# A nanobody against the ATP synthase gamma subunit

The surface this nanobody covers on the mitochondrial ATP synthase gamma subunit (ATPC) of Arabidopsis thaliana consists mainly of an exposed beta strand, a neighbouring helix and the loop that follows that helix.

Target sequence: ISTQVVRNRMKSVKNIQKITKAMKMVAASKLRAVQGRAENSRGLWQPFTALLGDNPSIDVKKSVVVTLSSDKGLCGGINSTVVKVSRALYKLNAGPEKEVQFVIVGEKAKAIMFRDSKNDIVLSVTELNKNPLNYAQVSVLADDILKNVEFDALRIVYNKFHSVVAFLPTVSTVLSPEIIEKESEIGGKLGELDSYEIEGGETKGEILQNLAEFQFSCVMFNAVLENACSEMGARMSAMDSSSRNAGEMLDRLTLTYNRTRQASITTELIEIISGASALEAAK

Starting nanobody sequence: EVQLVESGGGVVQPGRSLRLSCAASGFTFSDYAMHWVRQAPGKGLEWIGNIYYSGSTFYNPSLKSLVTISRDDSTNTLYLQMNSLRAEDTAIYYCARLPKFYKWEGTRLSFDYWGKGTLVTVSS

Folding the sequences together gives this model.
Amino acid sequence: ISTQVVRNRMKSVKNIQKITKAMKMVAASKLRAVQGRAENSRGLWQPFTALLGDNPSIDVKKSVVVTLSSDKGLCGGINSTVVKVSRALYKLNAGPEKEVQFVIVGEKAKAIMFRDSKNDIVLSVTELNKNPLNYAQVSVLADDILKNVEFDALRIVYNKFHSVVAFLPTVSTVLSPEIIEKESEIGGKLGELDSYEIEGGETKGEILQNLAEFQFSCVMFNAVLENACSEMGARMSAMDSSSRNAGEMLDRLTLTYNRTRQASITTELIEIISGASALEAAK
Amino acid sequence: EVQLVESGGGVVQPGRSLRLSCAASGFTFSDYAMHWVRQAPGKGLEWIGNIYYSGSTFYNPSLKSLVTISRDDSTNTLYLQMNSLRAEDTAIYYCARLPKFYKWEGTRLSFDYWGKGTLVTVSS
Repeated sequence: ISTQVVRNRMKSVKNIQKITKAMKMVAASKLRAVQGRAENSRGLWQPFTALLGDNPSIDVKKSVVVTLSSDKGLCGGINSTVVKVSRALYKLNAGPEKEVQFVIVGEKAKAIMFRDSKNDIVLSVTELNKNPLNYAQVSVLADDILKNVEFDALRIVYNKFHSVVAFLPTVSTVLSPEIIEKESEIGGKLGELDSYEIEGGETKGEILQNLAEFQFSCVMFNAVLENACSEMGARMSAMDSSSRNAGEMLDRLTLTYNRTRQASITTELIEIISGASALEAAK
Repeated sequence: EVQLVESGGGVVQPGRSLRLSCAASGFTFSDYAMHWVRQAPGKGLEWIGNIYYSGSTFYNPSLKSLVTISRDDSTNTLYLQMNSLRAEDTAIYYCARLPKFYKWEGTRLSFDYWGKGTLVTVSS
């Protein structure tokens, strides 16, 4: 291996180190921009959980799994994890008179699931996080899903942000108004709802529909923000690891360079001595 | 080439029933959600409902009791059954295809292909 080959490898590794450091910094900036919003959105619908239900084990005939993933890679296990959980939910909820469908958000889960779950995918949306989203924009997406997807239970699968080194795969369940009403009639928790209102002339059914739509919009808004945070945190960690690995490789290449250069000098001295000897012999 | 061709329209008396058909070609029909949309004279588009490849349907709440959407994947045909027709149901009826895979553009999901429509006139 020539000294020039080692030097060229060192230049390539140094460029990789520079690029991964820059990518880490970009991910850190994006995380800071969204982290507070994600944390503030966690409690938007929490008071309704006991009333409307968030039970992933509820036995229903039609389940829709909303799988949230990233559009870009290099973010650790964020995407493979949500696909794994989504497939587990499929197995748990599928049966002779039960159906499971997928709504996929993000390019990475789409690419993974397209090959073996294509017929169960009812919607796939990409580039959702290309620009920062507000609640109004996420509520439009939620409404499009509600209009185009029939369900008894929606299971939203995402990575809840914990830290740059940890994310928590999470499933949030939103029930259809029909299922919510049925649970109320069986002696469920919705009896408290009956005691609070009906002052606006709306029926119980209309109120439940509005609440379920609001719940879904809020859960989706939080889930999108959480998953964006987890993506950026995982990308920071991945880029940090890559930059450190590049630095270690650069250190090893520096040692190889010095050893190769030393060996090359020794070889040149041997060639000079050998050439001098050949010249003497020709005399 | 994707093509959607509606048929079955015409003049019908109030209170009668009518079934519209939509013949699909140029794509794998069984893979797509299909929708019916109508436009009354001088009005905007009104979404009637959809059917996914799984057989699941979702209807405009104001029309839910009056319409039934079905599909036959063996003949690549979408159907709209309308019952108890009223004068306000006079419209051009379109079948439309929902893309399964799309990029978010900040607005409501748009249909990527439409038929030319079939006119239904409900007249006494």

Residues are numbered sequentially along each chain, without an antibody numbering scheme. All structures and binding outcomes here are predictions, with no experimental measurements behind them.

At the start, the binder's CDR3 loop forms backbone hydrogen bonds with target strand residues S124 and T126, while CDR2 lies over target residues L146 to V149. Each design is made from the template, meaning the best design so far, and is compared with it.

## CDR3 along the target strand

The first design is F101Y+K103S+E105P. In the template, binder F101 rests against target K110, F114 and S124, binder K103 forms a salt bridge with target E127, and binder E105 has no steady partner. Swap in these mutations and the nanobody ends up a far weaker binder in the prediction.

It cannot be placed reliably on the target, so contacts offer no explanation. Proline restricts the backbone and may distort CDR3, but this design does not separate the three mutations.

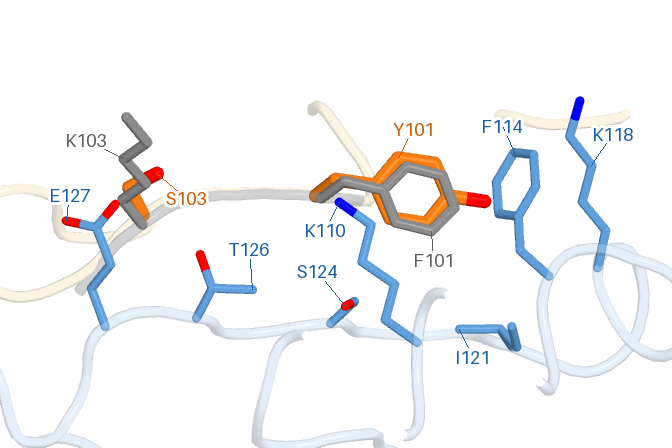
F101Y and K103S near target K110, F114, S124 and E127, with old side chains in gray, new ones in orange and target residues in blue. Throughout, dashed lines are the polar contacts of just the one model drawn; the text counts only contacts that most of the models share.

F101T puts a small, branched side chain in place of the ring that meets target K110, F114 and S124. Introduce it and what you get is no real shift in predicted binding. Threonine still reaches target K110 and S124 but not F114, and binder L98 loses touch with target N148. The ring appears dispensable here, and the template stays as it is.

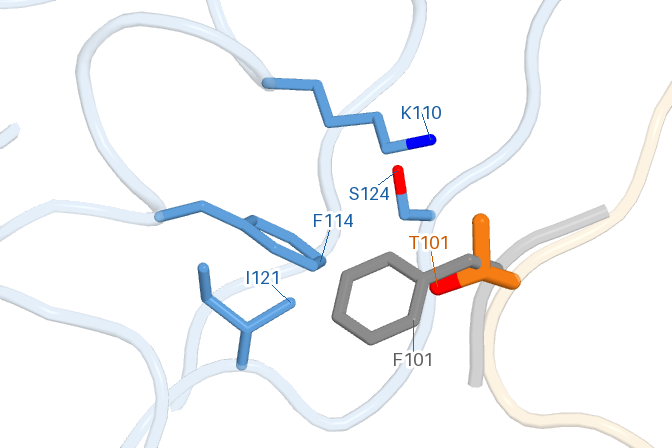
F101T beside target K110, F114, I121 and S124.

F101Y instead adds a hydroxyl to that same ring. In summary, it is predicted to be a neutral change. Tyrosine keeps the contacts with target K110, F114 and S124, while binder L98 again parts from target N148. The hydroxyl seems to find nothing useful to do, and the mutation is not adopted.

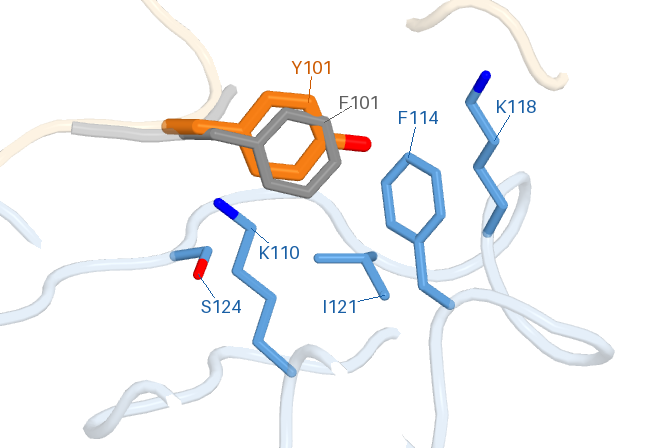
F101Y beside target K110, F114, K118 and S124.

R97K+F101Y pairs that tyrosine with a conservative change at binder R97, which has no stable contact with the target. Set against the template, this variant is indistinguishable in computed binding.

Binder K97 also makes no steady contact, and Y101 keeps the old ring's neighbours. New hydrogen bonds run from binder Y52 to the backbone of target K147, and from binder Y53 to that of target N148 and E150. Some packing against target V149 and N148 is lost, perhaps cancelling the gain. The template is unchanged.

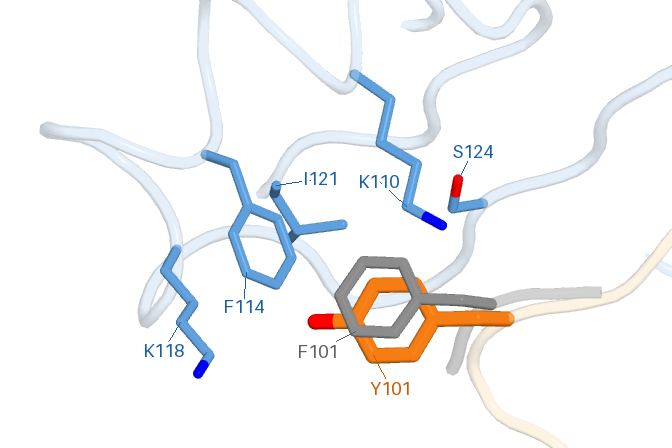
The F101Y mutation of R97K+F101Y, with target K110, F114 and S124.

## Between the strand and the helix

A33T+L98F+F101Y combines the tyrosine with changes at binder A33, which has no steady partner, and binder L98, which touches target N148. Swap these in and the nanobody ends up a stronger predicted binder, making this design the template.

Binder T33 now hydrogen bonds to the backbone of target N148, and binder F98 spans target L123 on the strand and N148 on the helix. Binder Y101 keeps the same neighbours and is neutral alone, so the gain probably comes from T33, F98 or both.

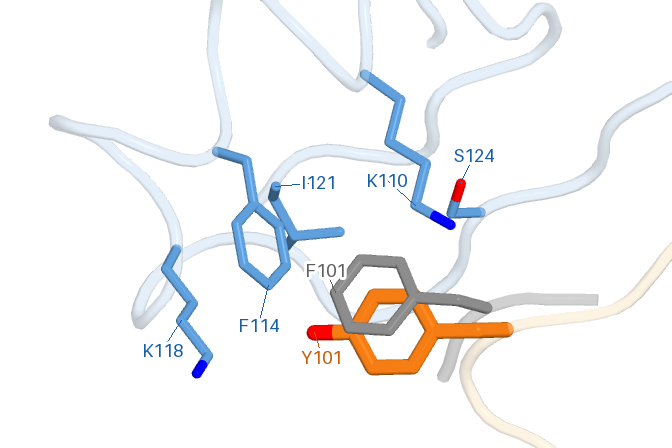
The F101Y mutation of A33T+L98F+F101Y, with target K110, F114 and S124.

K103S+L109E replaces the binder lysine paired with target E127 and the binder leucine lying against target D144. Introduce both and what you get is an improvement in modelled binding, so both are carried forward.

Binder S103 only grazes target T126 and E127, and binder E109 has no lasting contact. Elsewhere, binder W47 and F58 gain packing against target K147, and F58 also reaches target Q209, while contacts of binder Y101 with target K110 and binder R108 with target V140 disappear. The nanobody may be settling more favorably onto the helix, though neither mutation can be credited alone. With K103S and F101Y both tolerated, E105P becomes the likeliest cause of the first design's result.

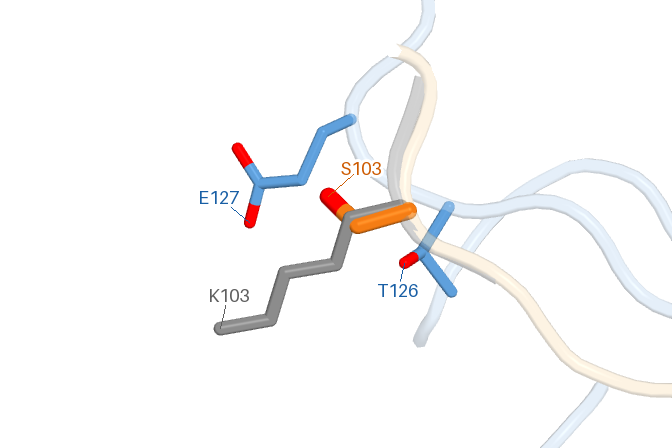
K103S beside target T126 and E127.

Next comes T33V+Y53H+E105S. Binder T33 touches target N148 and bonds to its backbone, binder Y53 hydrogen bonds to target Q101, and binder E105 remains unpartnered. The predicted verdict is a neutral change, and the template stands.

Valine keeps the packing against target N148 without the hydrogen bond, histidine only brushes target Q101, and binder S105 finds no partner. Binder S103 gains a hydrogen bond to target T126. Either the lost bonds are worth little or the new one compensates.

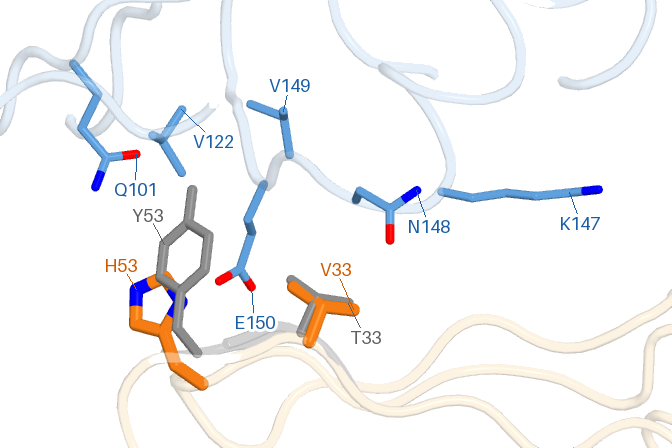
Y53H and T33V with target Q101, V122, N148 and E150.

F98I+E105S+E109L replaces the binder ring that touches target L123, D144 and N148, along with two glutamates that lack steady contacts. Set against the template, the variant is computed to bind less well, and it is dropped.

Binder I98 reaches only target N148. Binder L109 regains packing and a backbone hydrogen bond with target D144, binder S105 stays free, and binder S103 again bonds to target T126. Losing the aromatic bridge from strand to helix is a plausible cause, although the return of leucine at position 109 may also contribute.

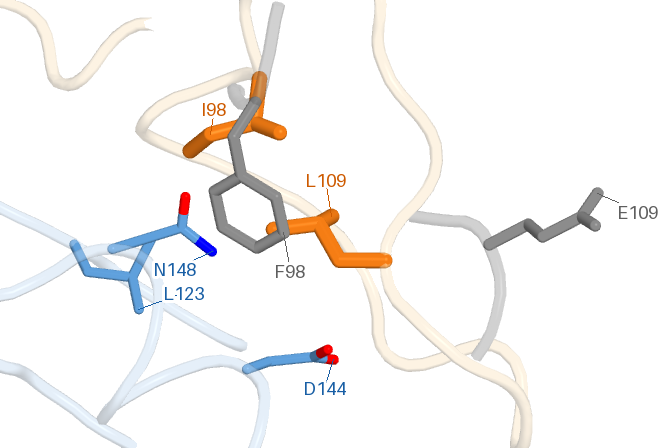
F98I and E109L with target L123, D144 and N148.

## CDR2 around the end of the helix

S30D+Y53R places charges at binder S30, which has no regular contact, and binder Y53, which hydrogen bonds to target Q101. Swap them in and the nanobody is predicted to bind much like the template, which is retained.

Binder D30 finds no partner, and R53 only skims target Q101 and V122. Binder F58 gains contact with target L146 and binder R108 forms a salt bridge with target D144, but binder E105 comes near the like-charged target E127. These effects may offset one another.

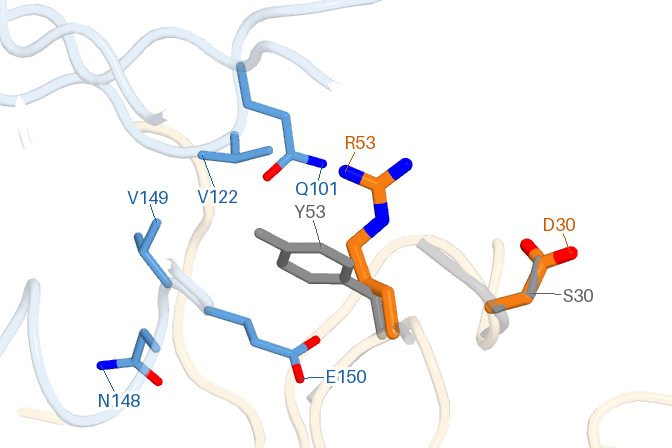
Y53R and S30D with target Q101, V122, N148 and E150.

Y53R alone replaces the same tyrosine bonded to target Q101. Introduce it and what you get is a slight improvement in predicted binding, and a new template. The arginine makes only glancing contact with target Q101 and V122, which does not explain the gain. Its positive charge may suit a region that includes the acidic target residues E99 and E150.

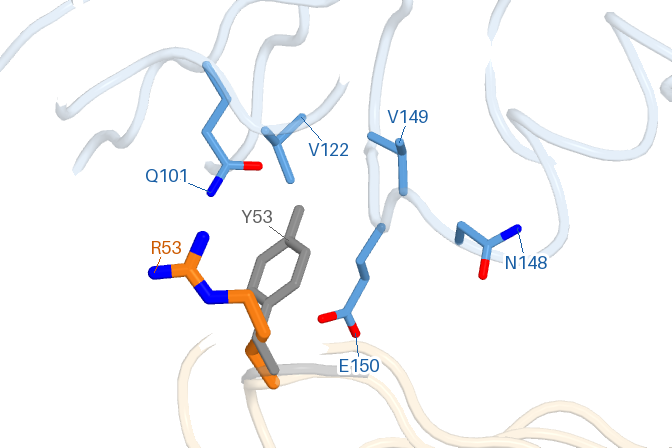
Y53R with target Q101, V122, V149 and E150.

F58N puts a small polar amide in place of the binder ring lying against target K147 and Q209. In summary, it is a predicted setback and is not kept.

Binder N58 holds no steady contact, and binder H35, W47 and Y52 all lose their packing against target K147. New contacts from binder R53 and K100 around target I121 and V122 do not make up for this. The ring probably helps hold an aromatic cluster around the long hydrocarbon portion of the target lysine.

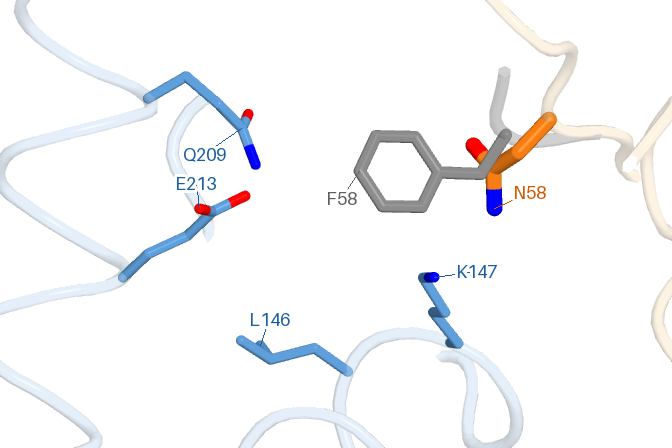
F58N with target L146, K147, Q209 and E213.

R53Y+E105S reverts the binder arginine that grazes target Q101 and V122, and replaces the unpartnered binder E105. Set against the template, this variant is slightly inferior in modelled binding, so arginine stays.

Binder Y53 recovers its hydrogen bond to target Q101 and leans against it, binder S105 has no partner, and binder S103 bonds to target T126. The result fits a mild preference for arginine at position 53, and shows that added hydrogen bonds need not improve a design.

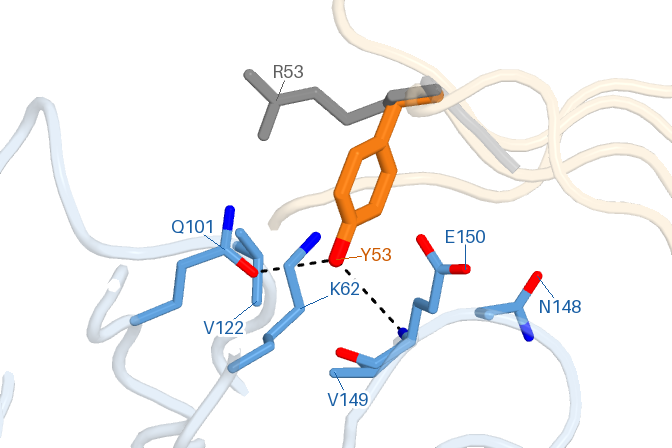
R53Y with target K62, Q101, V122 and E150.

## The flanks of CDR3

Y101F+T107L removes the hydroxyl from binder Y101, which touches target F114 and S124, and enlarges binder T107, which has no steady contact. Swap in the pair and the nanobody ends up a slightly stronger binder by prediction, and becomes the template.

Binder F101 now nestles among target K110, F114, I121 and S124. Binder L107 covers Q137 and V140 on the target helix, and binder W104 gains a hydrogen bond to target Q137. Extra nonpolar packing at either site could account for the gain.

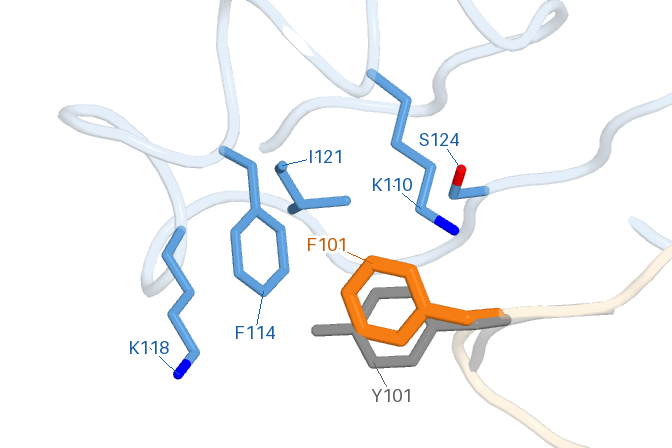
Y101F with target K110, F114, I121 and S124.

## CDR1 and CDR2 at target K147 and N148

T33L+Y52W enlarges two binder residues. T33 touches and hydrogen bonds to target N148, while binder Y52 bonds to the backbone of target L146 and lies along K147 to E150. Introduce both and what you get is a steep decline in predicted binding, so neither is kept.

No dependable bound arrangement emerges. The larger side chains may overcrowd a close fit while removing both hydrogen-bonding hydroxyls, but their effects cannot be separated.

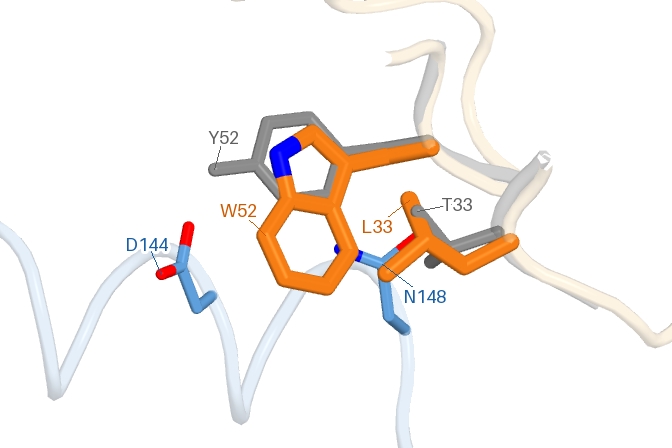
Y52W and T33L with target D144 and N148, the old binder laid onto the new pose.

H35D changes a binder histidine that rests on target K147 and hydrogen bonds to target N148. The predicted verdict is a large setback, and the template stands.

The binder's placement is again too uncertain to assign contacts. Aspartate might seem a natural partner for lysine, but it is shorter than histidine, lacks a ring for packing, and would probably be costly to bury.

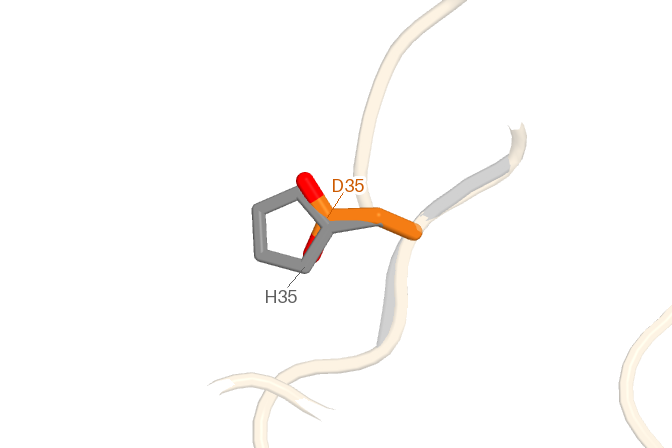
H35D, with the old binder laid onto the new pose and no target residue close enough to be drawn.

## The whole interface

The best design overall is the template produced by Y101F+T107L. It differs from the start by A33T+Y53R+L98F+K103S+T107L+L109E, with position 101 back at phenylalanine. It is predicted to bind far better than the starting nanobody, through a confidently modelled interface in which binder R53 forms a salt bridge with target E99.

Final sequence: EVQLVESGGGVVQPGRSLRLSCAASGFTFSDYTMHWVRQAPGKGLEWIGNIYRSGSTFYNPSLKSLVTISRDDSTNTLYLQMNSLRAEDTAIYYCARFPKFYSWEGLRESFDYWGKGTLVTVSS

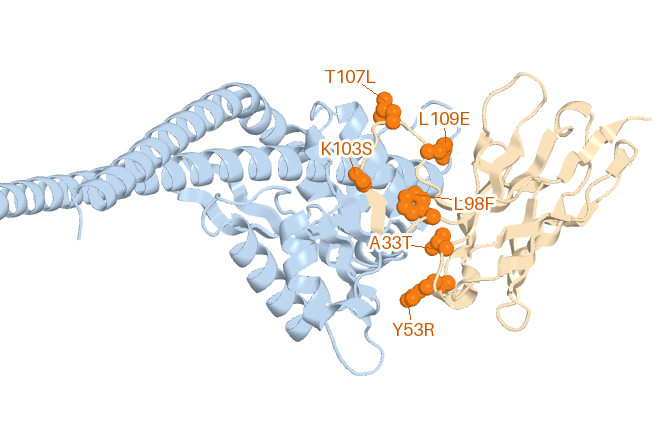
The final complex, with the target in pale blue, the binder in pale orange and side chains that differ from the start as orange spheres.

Along the strand, the predictions favor a binder whose K100, Y102 and W104 pair through their backbones with target S124 and T126, with W104 also covering target L128, V140 and L141. These binder residues are never mutated, so their importance is inferred from contacts. Around them, the favored designs carry an aromatic ring at binder position 98 to bridge strand and helix, leucine at 107, and serine at 103 together with glutamate at 109. Position 101 accepts phenylalanine, tyrosine or threonine.

At the end of the helix, the predictions favor enclosing target K147 and N148 with the rings of binder H35, W47, Y52 and F58, alongside a small residue such as threonine at 33 and, by a slight margin, arginine at 53. They argue against aspartate at 35 or a small polar residue such as asparagine at 58 and, with less certainty about the individual cause, against added bulk at 33 and 52 or proline at 105.